A lone tyrosine sits near one end of a helical, largely hydrophobic surface, with a short acidic loop off to the side. That surface is our binding site, and it belongs to a cyclic nucleotide-binding domain-containing protein from Pseudomonadota.

Here is the target: MQTTNAAPQDQAAATAGAGRRTPHERLTALGLVPVGRANDYAEEIHRLMSRTPLFSGLEIEETRKLGGFMYVYEAPPGVTIINEGEPGDFMMLLMDGMIDVLRRNRYNYPSRIAVAHVGHALGEMSMFDGEPRFASCVTLENCRLAVLSRDSLMLVLSEEPELGNKILLKLVQLLSDRLRQTSAKLVSYLEAARDT

And here is the starting design, a minibinder of 88 residues: MSKEQIEEFRRFLLLLQNLGLVAMRRIFKGKFSKKQARQFRKVLKEIMKTYQEVIEYLEKSDLPQELLEIAQFNYKIAKNMYEFLKNN

This is the structural model for those sequences.
């Protein structure tokens, strides 16, 4: 009998192809310890995900199913999990601890622009908008993180009927809003060029 | 636009293309409720309108031709999904 609850990040690793390390492989190489799937933390994550636009409106059982596509990690302090300027291929939900959000200023000196707390989603927009990571994320203490890779998200969108539909609709709505903002920015650039 | 801003816009359009292709594959599989199909059609119509505006601006600009080609292809992807959902 074929089980359908295999780890989506492991499946994403199998489909990523040769020569590229998956987010799971990179995070474990940094010293993060996988402590389970997010479906084992579904109630906690459900409360936290209501603040994340992409996943708002999920029922608890849909959150549990999505959790089967996410690893939960424990991270020691002082680890740079996300590096400013790199392409984004995963997002994370901070379940416990605090994370320093750093961006280099015009003098190339790291400067704190925020401290992320429990419930903050980190890295979600760079997975979708094609921009490099906006800032570095460094753990300030022991942290617990739920991580969703881009490949795992694409598996949800391709393989899960109702969950995939809900997430796809939210994604399309978010990208529609971003496309409108980008269109307005384009108009602004064209008007600025005309004035000079 | 700066060279960096042009490249950011290019990457964004290509990301939208990839997601549009994934969405199209899913929609053509017919896994949507009637309510979800209506919601998708509404958003797709807004996306199509916005792509038309982007295309018009790109046609009047001296920005790289590749941007226009990507935007036109993305519009066709959105239109194909919209028409499929409208007819099914």
């Amino acid at each position: 009998m074929q089980t359908t609850n295999a780890a989506p990040q492991d499946q994403a690793a199998a489909t990523a192809g040769a020569g590229r390390r998956t987010p799971h492989e990179r995070l474990t190489a940094l010293g993060l310890v996988p402590v389970g799937r997010a479906n084992d933390y579904a109630e906690e994550i459900h409360r936290l995900m209501s603040r994340t636009p992409l996943f708002s409106g999920l029922e608890i059982e849909e959150t549990r199913k999505l959790g089967g596509f996410m690893y939960v990690y424990e991270a020691p302090p002082g680890v740079t999990i996300i590096n400013e300027g790199e392409p984004g291929d995963f997002m994370m939900l901070l379940m416990d601890g605090m994370i320093d959000v750093l961006r280099r200023n015009r003098y190339n000196y790291p400067s704190r622009i925020a401290v992320a707390h429990v419930g903050h989603a980190l890295g979600e927009m760079s997975m979708f908008d094609g921009e490099p990571r906006f800032a570095s994320c460094v753990t300030l203490e022991n942290c617990r993180l739920a991580v969703l890779s881009r490949d795992s998200l694409m598996l949800v969108l391709s393989e899960e009927p109702e969950l995939g539909n809900k997430i796809l609709l939210k994604l399309v709505q978010l990208l529609s809003d971003r496309l409108r903002q980008t269109s307005a920015k384009l108009v602004s650039y064209l008007e600025a060029a005309r004035d000079t | 636009m700066s060279k960096e801003q042009i490249e950011e816009f290019r990457r964004f359009l290509l990301l939208l293309q990839n997601l549009g292709l994934v969405a199209m594959r899913r929609i053509f599989k017919g896994k949507f409720s009637k309510k979800q199909a209506r919601q998708f059609r509404k958003v797709l119509k807004e996306i199509m309108k916005t792509y038309q505006e982007v295309i018009e601006y790109l046609e009047k600009s001296d920005l790289p031709q590749e941007l226009l080609e990507i935007a036109q292809f993305n519009y066709k992807i959105a239109k194909n999904m919209y028409e499929f959902l409208k007819n099914n």

The structures are predicted, and every verdict on binding is computed from their interfaces rather than measured.

The binder lays two helices on the site. The first runs from that tyrosine, the target's Tyr189, past the acidic loop at Asp129 and Glu131, to Met154 and Leu157. The second travels back along the target from Asn165 to Val187. Throughout, residues numbered above 100 are the target's and the others are the binder's. Each design edits the best one so far, which we call the working design, and is compared with it.

We begin with Leu16Gln, in the first helix, where the leucine rests against the target's Leu175. Predicted binding is weaker. Glutamine still reaches Leu175, so the likely cost is chemical: an amide is a poor partner for a hydrocarbon side chain. Leu16 stays.

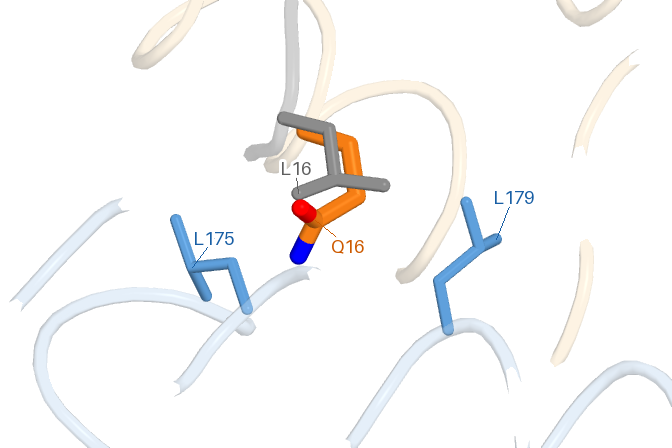
Leu16Gln beside Leu175 and Leu179, with the old side chain in gray, the new one in orange and the target's residues in blue. The close-ups each come from a single predicted structure, whose polar contacts are dashed; the text counts only contacts that most of the models share.

Val22Gln changes a valine farther along that helix, which lies against the target's Met154 and Leu157. The calculation disfavors it. Glutamine gives up both partners and only grazes Phe128, while the binder's Leu19 loses Met154 too. A compact nonpolar group seems to suit this patch better, and we keep the valine.

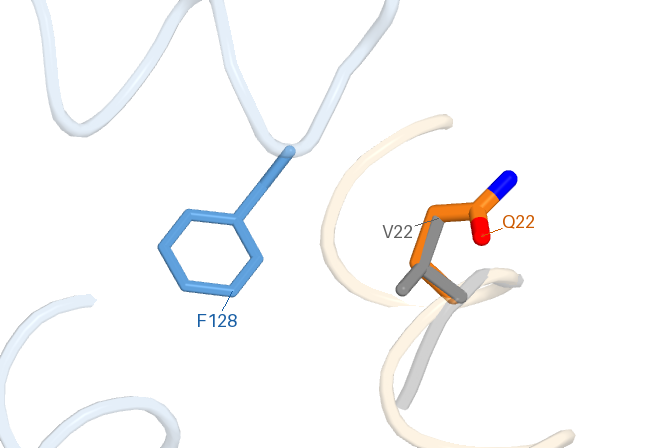
Val22Gln near the target's Phe128, with the old binder laid onto the new pose.

On the second helix, Gln39Asn shortens a side chain that leans on the target's Leu169. This design is inferior by the score, and is set aside. Asparagine still touches Leu169, and elsewhere there are both gains and losses, so the contacts offer no clear explanation.

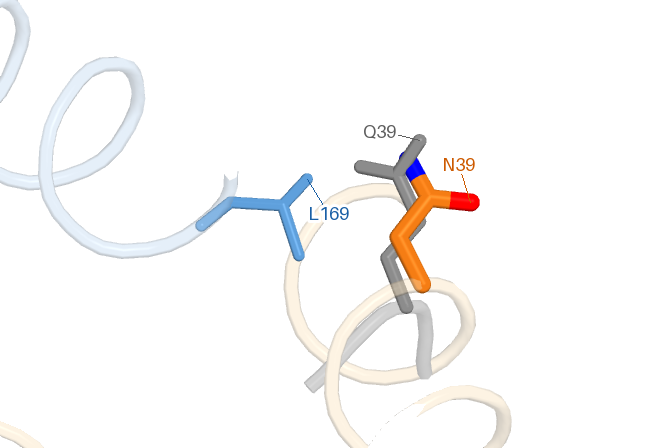
Gln39Asn next to the target's Leu169.

Now consider Arg26Asp, late in the first helix. The arginine hydrogen-bonds to the target's backbone at Leu157, Glu160 and Pro161, bonds to Asn165, and lies against Pro161 and Gly164. By the model, the variant is far less likely to bind. It cannot be placed reliably, so we have no new contacts to read. Presumably aspartate lacks the reach, and it cannot donate hydrogen bonds to backbone carbonyls as arginine can. Arg26 remains.

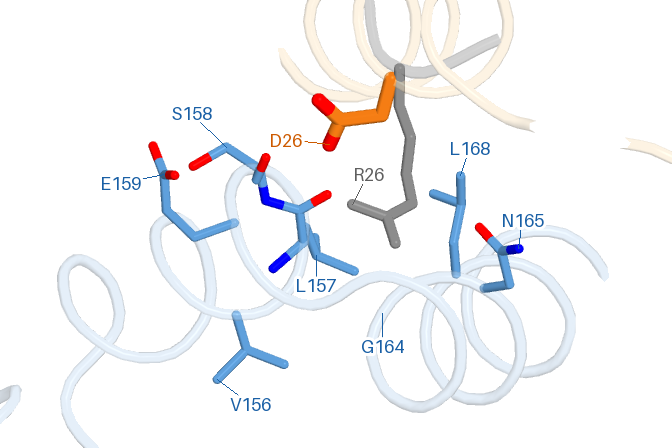
Arg26Asp laid onto the earlier design's pose, near the target's Leu157, Gly164, Asn165 and Leu168.

Leu19Phe puts a ring midway along the first helix, where leucine meets the target's Met154, Leu171 and Leu175. Predicted binding is essentially unchanged. Phenylalanine keeps those partners and adds Phe128, which suggests that this hydrophobic patch accepts extra bulk without rewarding it. The working design stays as it is.

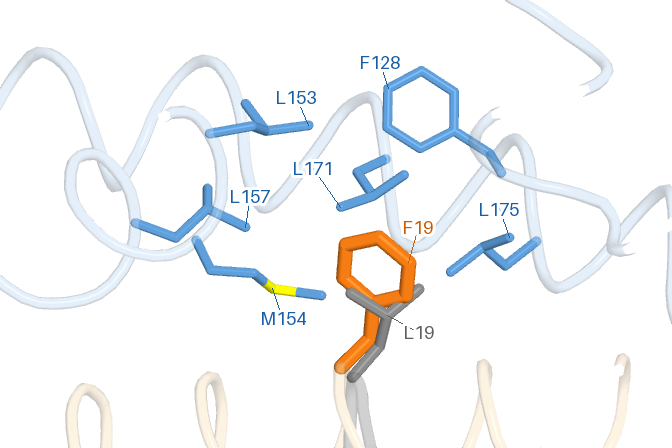
Leu19Phe among the target's Phe128, Met154, Leu171 and Leu175.

Phe40Tyr adds a hydroxyl to a second-helix ring that sits on the target's Leu168 and Leu169. The edit is predicted to weaken binding. Tyrosine keeps both leucines and even hydrogen-bonds to the backbone of Asn165 and Leu169. Perhaps those bonds do not repay the cost of taking the hydroxyl out of water. We retain phenylalanine.

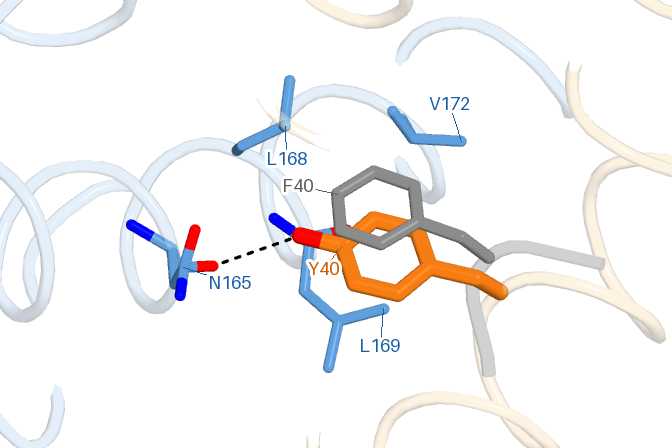
Phe40Tyr with the target's Asn165, Leu168, Leu169 and Val172.

With Leu19His we return to the leucine touching the target's Met154, Leu171 and Leu175. The calculation strongly disfavors this design, and gives no trustworthy arrangement of the complex. Since phenylalanine is tolerated here, size is an unlikely culprit. More probably, the polar nitrogens of histidine are unwelcome among these oily neighbors. The edit is dropped.

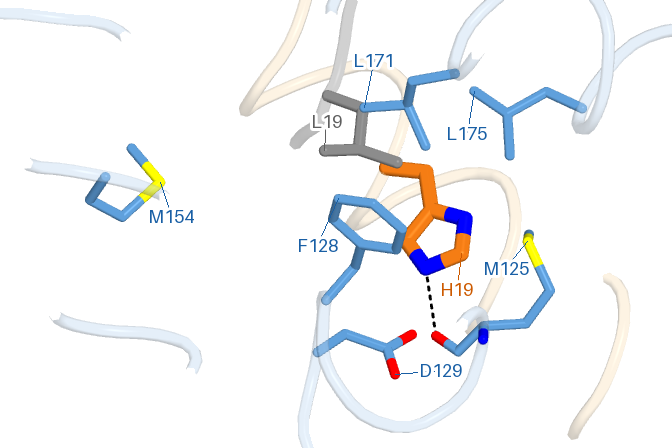
Leu19His with the target's Phe128, Asp129, Met154, Leu171 and Leu175.

Phe9Ser removes a ring early in the first helix, where it contacts the target's Thr182. Predicted binding is far weaker, and the model finds no dependable placement for the binder. A small polar serine plausibly leaves this end of the interface short of hydrophobic surface. We leave it behind.

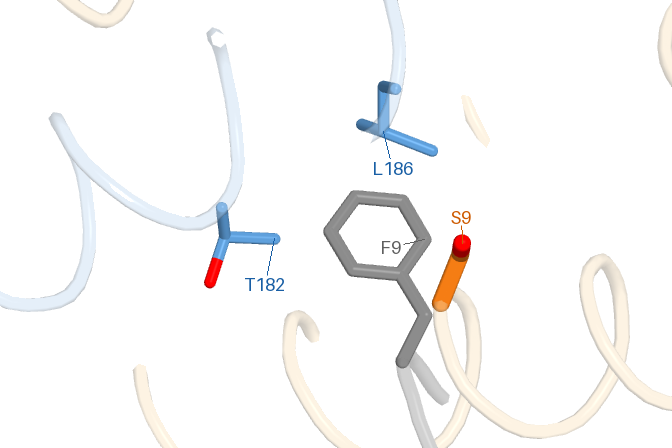
Phe9Ser near the target's Thr182 and Leu186.

Phe9Leu replaces that same ring, still against Thr182, with an aliphatic side chain. The result is superior by the score. Leucine settles against the target's Leu186 and Tyr189, and the binder's Glu8 gains a salt bridge to Lys185 and a hydrogen bond to Tyr189. Meanwhile Phe12 leaves Asp129, Arg178 and Leu179. Taken with serine, this suggests that position 9 needs a hydrophobic group, and that leucine's shape lets the helix seat better. This becomes the working design.

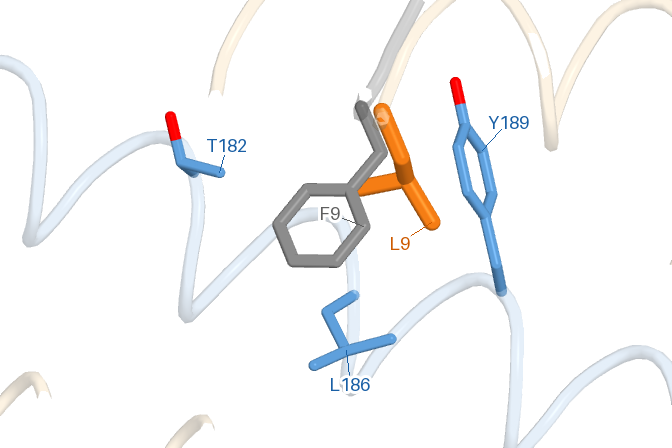
Phe9Leu with the target's Thr182, Leu186 and Tyr189, the old binder laid onto the new pose.

Leu63Met lies in a binder loop, where leucine only brushes the target's Leu186 and Leu190. The score puts the two designs about level. Methionine makes fuller contact with Leu190, but contact at this edge apparently counts for little, and the edit is not carried forward.

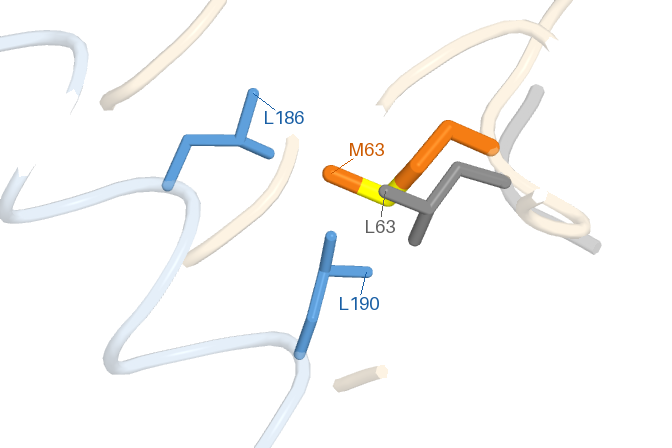
Leu63Met beside the target's Leu186 and Leu190.

Near the start of the first helix, Gln5Val alters a residue lying against the target's Tyr189. The model rates this design less likely to bind. Valine touches the tyrosine too, but Glu8 loses its hydrogen bond to it, and Phe40 loses contact with Val172. Valine's low helix propensity may unsettle this end of the binder. Glutamine stays.

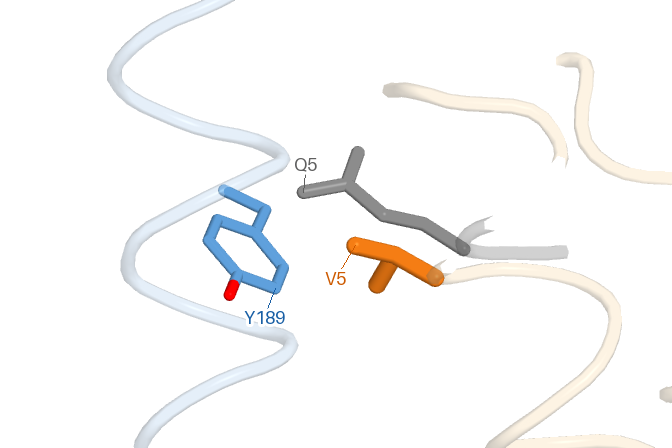
Gln5Val at the target's Tyr189, with the old binder laid onto the new pose.

Phe12Glu trades a ring for a negative charge in the first helix. In the working design, that ring rests on the target's Thr182 and Lys185. The edit is predicted to strengthen binding. Glutamate still lies along Lys185, now forms a salt bridge with it, and hydrogen-bonds to Thr182. The likely lesson is that these polar neighbors are better served by a carboxylate than by a ring. We carry it forward alongside Leu9.

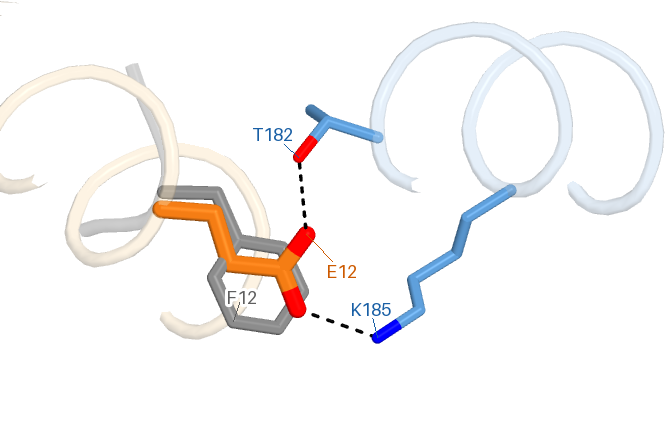
Phe12Glu with the target's Thr182 and Lys185.

One turn along, Leu15Ala trims a side chain that presses on the target's Asp129 and Glu131. The calculation favors it. Alanine still touches both, the binder's Asn18 now reaches Asp129, and Leu19 adds Met125 and Arg178, although Arg26 loses Met154. Removing greasy bulk from beside the acidic loop probably lets the neighbors draw closer. Ala15 joins the working design.

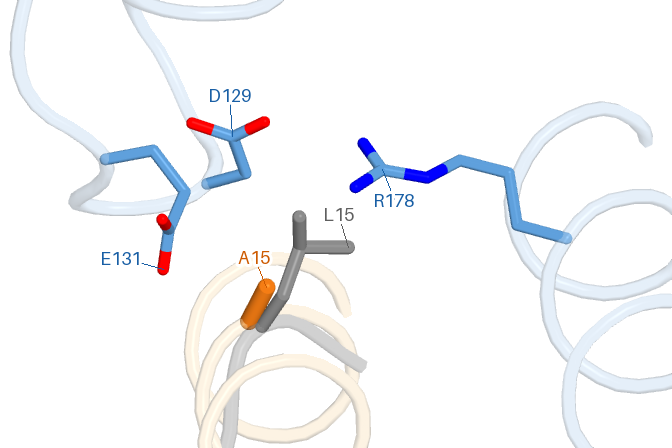
Leu15Ala near the target's Asp129, Glu131 and Arg178.

Ala23Gln lengthens a first-helix residue that only just reaches the target's Leu168 and Val172. By the score, this design is inferior. Glutamine makes contact with Leu168, Leu171, Val172 and Leu175 and bonds to the backbone of Leu171, while Met1 loses Leu190. Burying an amide among nonpolar groups probably costs more than the added contact returns, so we keep alanine.

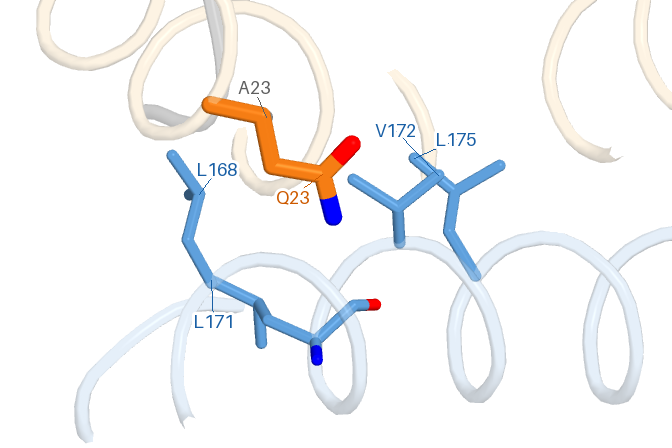
Ala23Gln among the target's Leu168, Leu171, Val172 and Leu175.

Ala23Leu takes the same alanine, with its faint contact to Leu168 and Val172, to a larger nonpolar residue. The calculation has no real preference. Leucine meets the target's Leu171, Val172 and Leu175, but Leu19 loses Met125, Asp129 and Arg178. Its chemistry seems to suit the patch better than glutamine's, with the local gain offset a turn away. Alanine again remains.

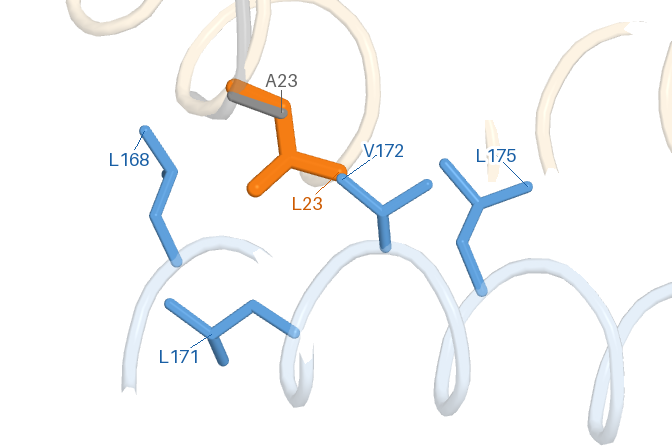
Ala23Leu among the target's Leu168, Leu171, Val172 and Leu175.

Leu19Ile moves the branch point of a side chain that now touches the target's Met125, Phe128, Asp129, Leu175 and Arg178. Predicted binding is stronger. Isoleucine exchanges Met125 for Leu171 and keeps the rest, while the distant Leu63 loses Leu190. With histidine strongly disfavored and phenylalanine neutral, both in an earlier background, the position appears to need a nonpolar residue, with shape refining the fit. We adopt isoleucine.

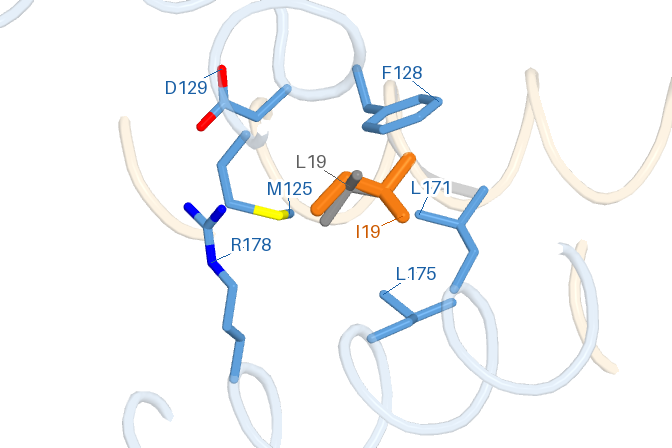
Leu19Ile with the target's Met125, Phe128, Asp129, Leu171, Leu175 and Arg178.

The best design of the series is therefore Phe9Leu/Phe12Glu/Leu15Ala/Leu19Ile. It is far superior to the start by the score, and its interface is predicted with confidence.

Here is its sequence: MSKEQIEELRRELLALQNIGLVAMRRIFKGKFSKKQARQFRKVLKEIMKTYQEVIEYLEKSDLPQELLEIAQFNYKIAKNMYEFLKNN

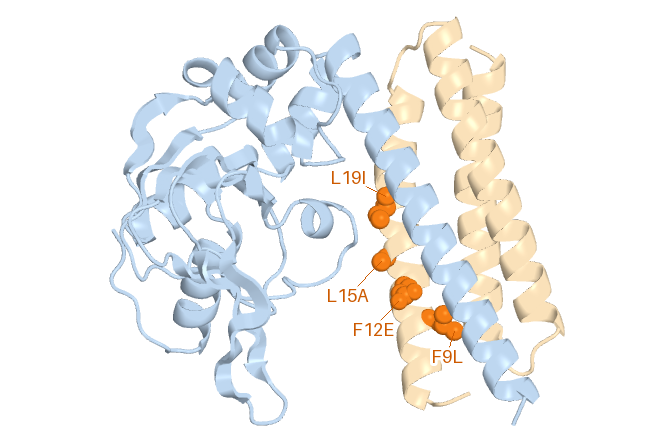
The whole final complex, with the target in pale blue, the binder in pale orange and the side chains that differ from the start as orange spheres.

So what does this target want from a binder? The predictions favor a nonpolar center, with leucine at binder position 16, isoleucine at 19, valine at 22 and phenylalanine at 40, covering the target's Phe128, Met154 and the leucine-rich stretch from Leu168 to Leu179. Toward Tyr189, they favor leucine at 9 and glutamine over valine at 5, with glutamates at 8 and 12 paired to the target's Lys185. Beside the acidic loop they prefer a small residue at 15, and alanine is enough at 23. At the far end, they favor glutamine over asparagine at 39 and the long arginine at 26, which in the final complex lies against Leu157 and Leu168.

The calculations most strongly disfavor serine at 9, histidine at 19 and aspartate at 26. They also argue against amides at 16, 22 and 23 and a hydroxyl at 40, even where a new hydrogen bond forms, while extra hydrophobic contact at 23 or 63 brings no predicted gain. What they favor overall is a well-fitted nonpolar side chain where the target is oily, and a complementary charge beside its lysine.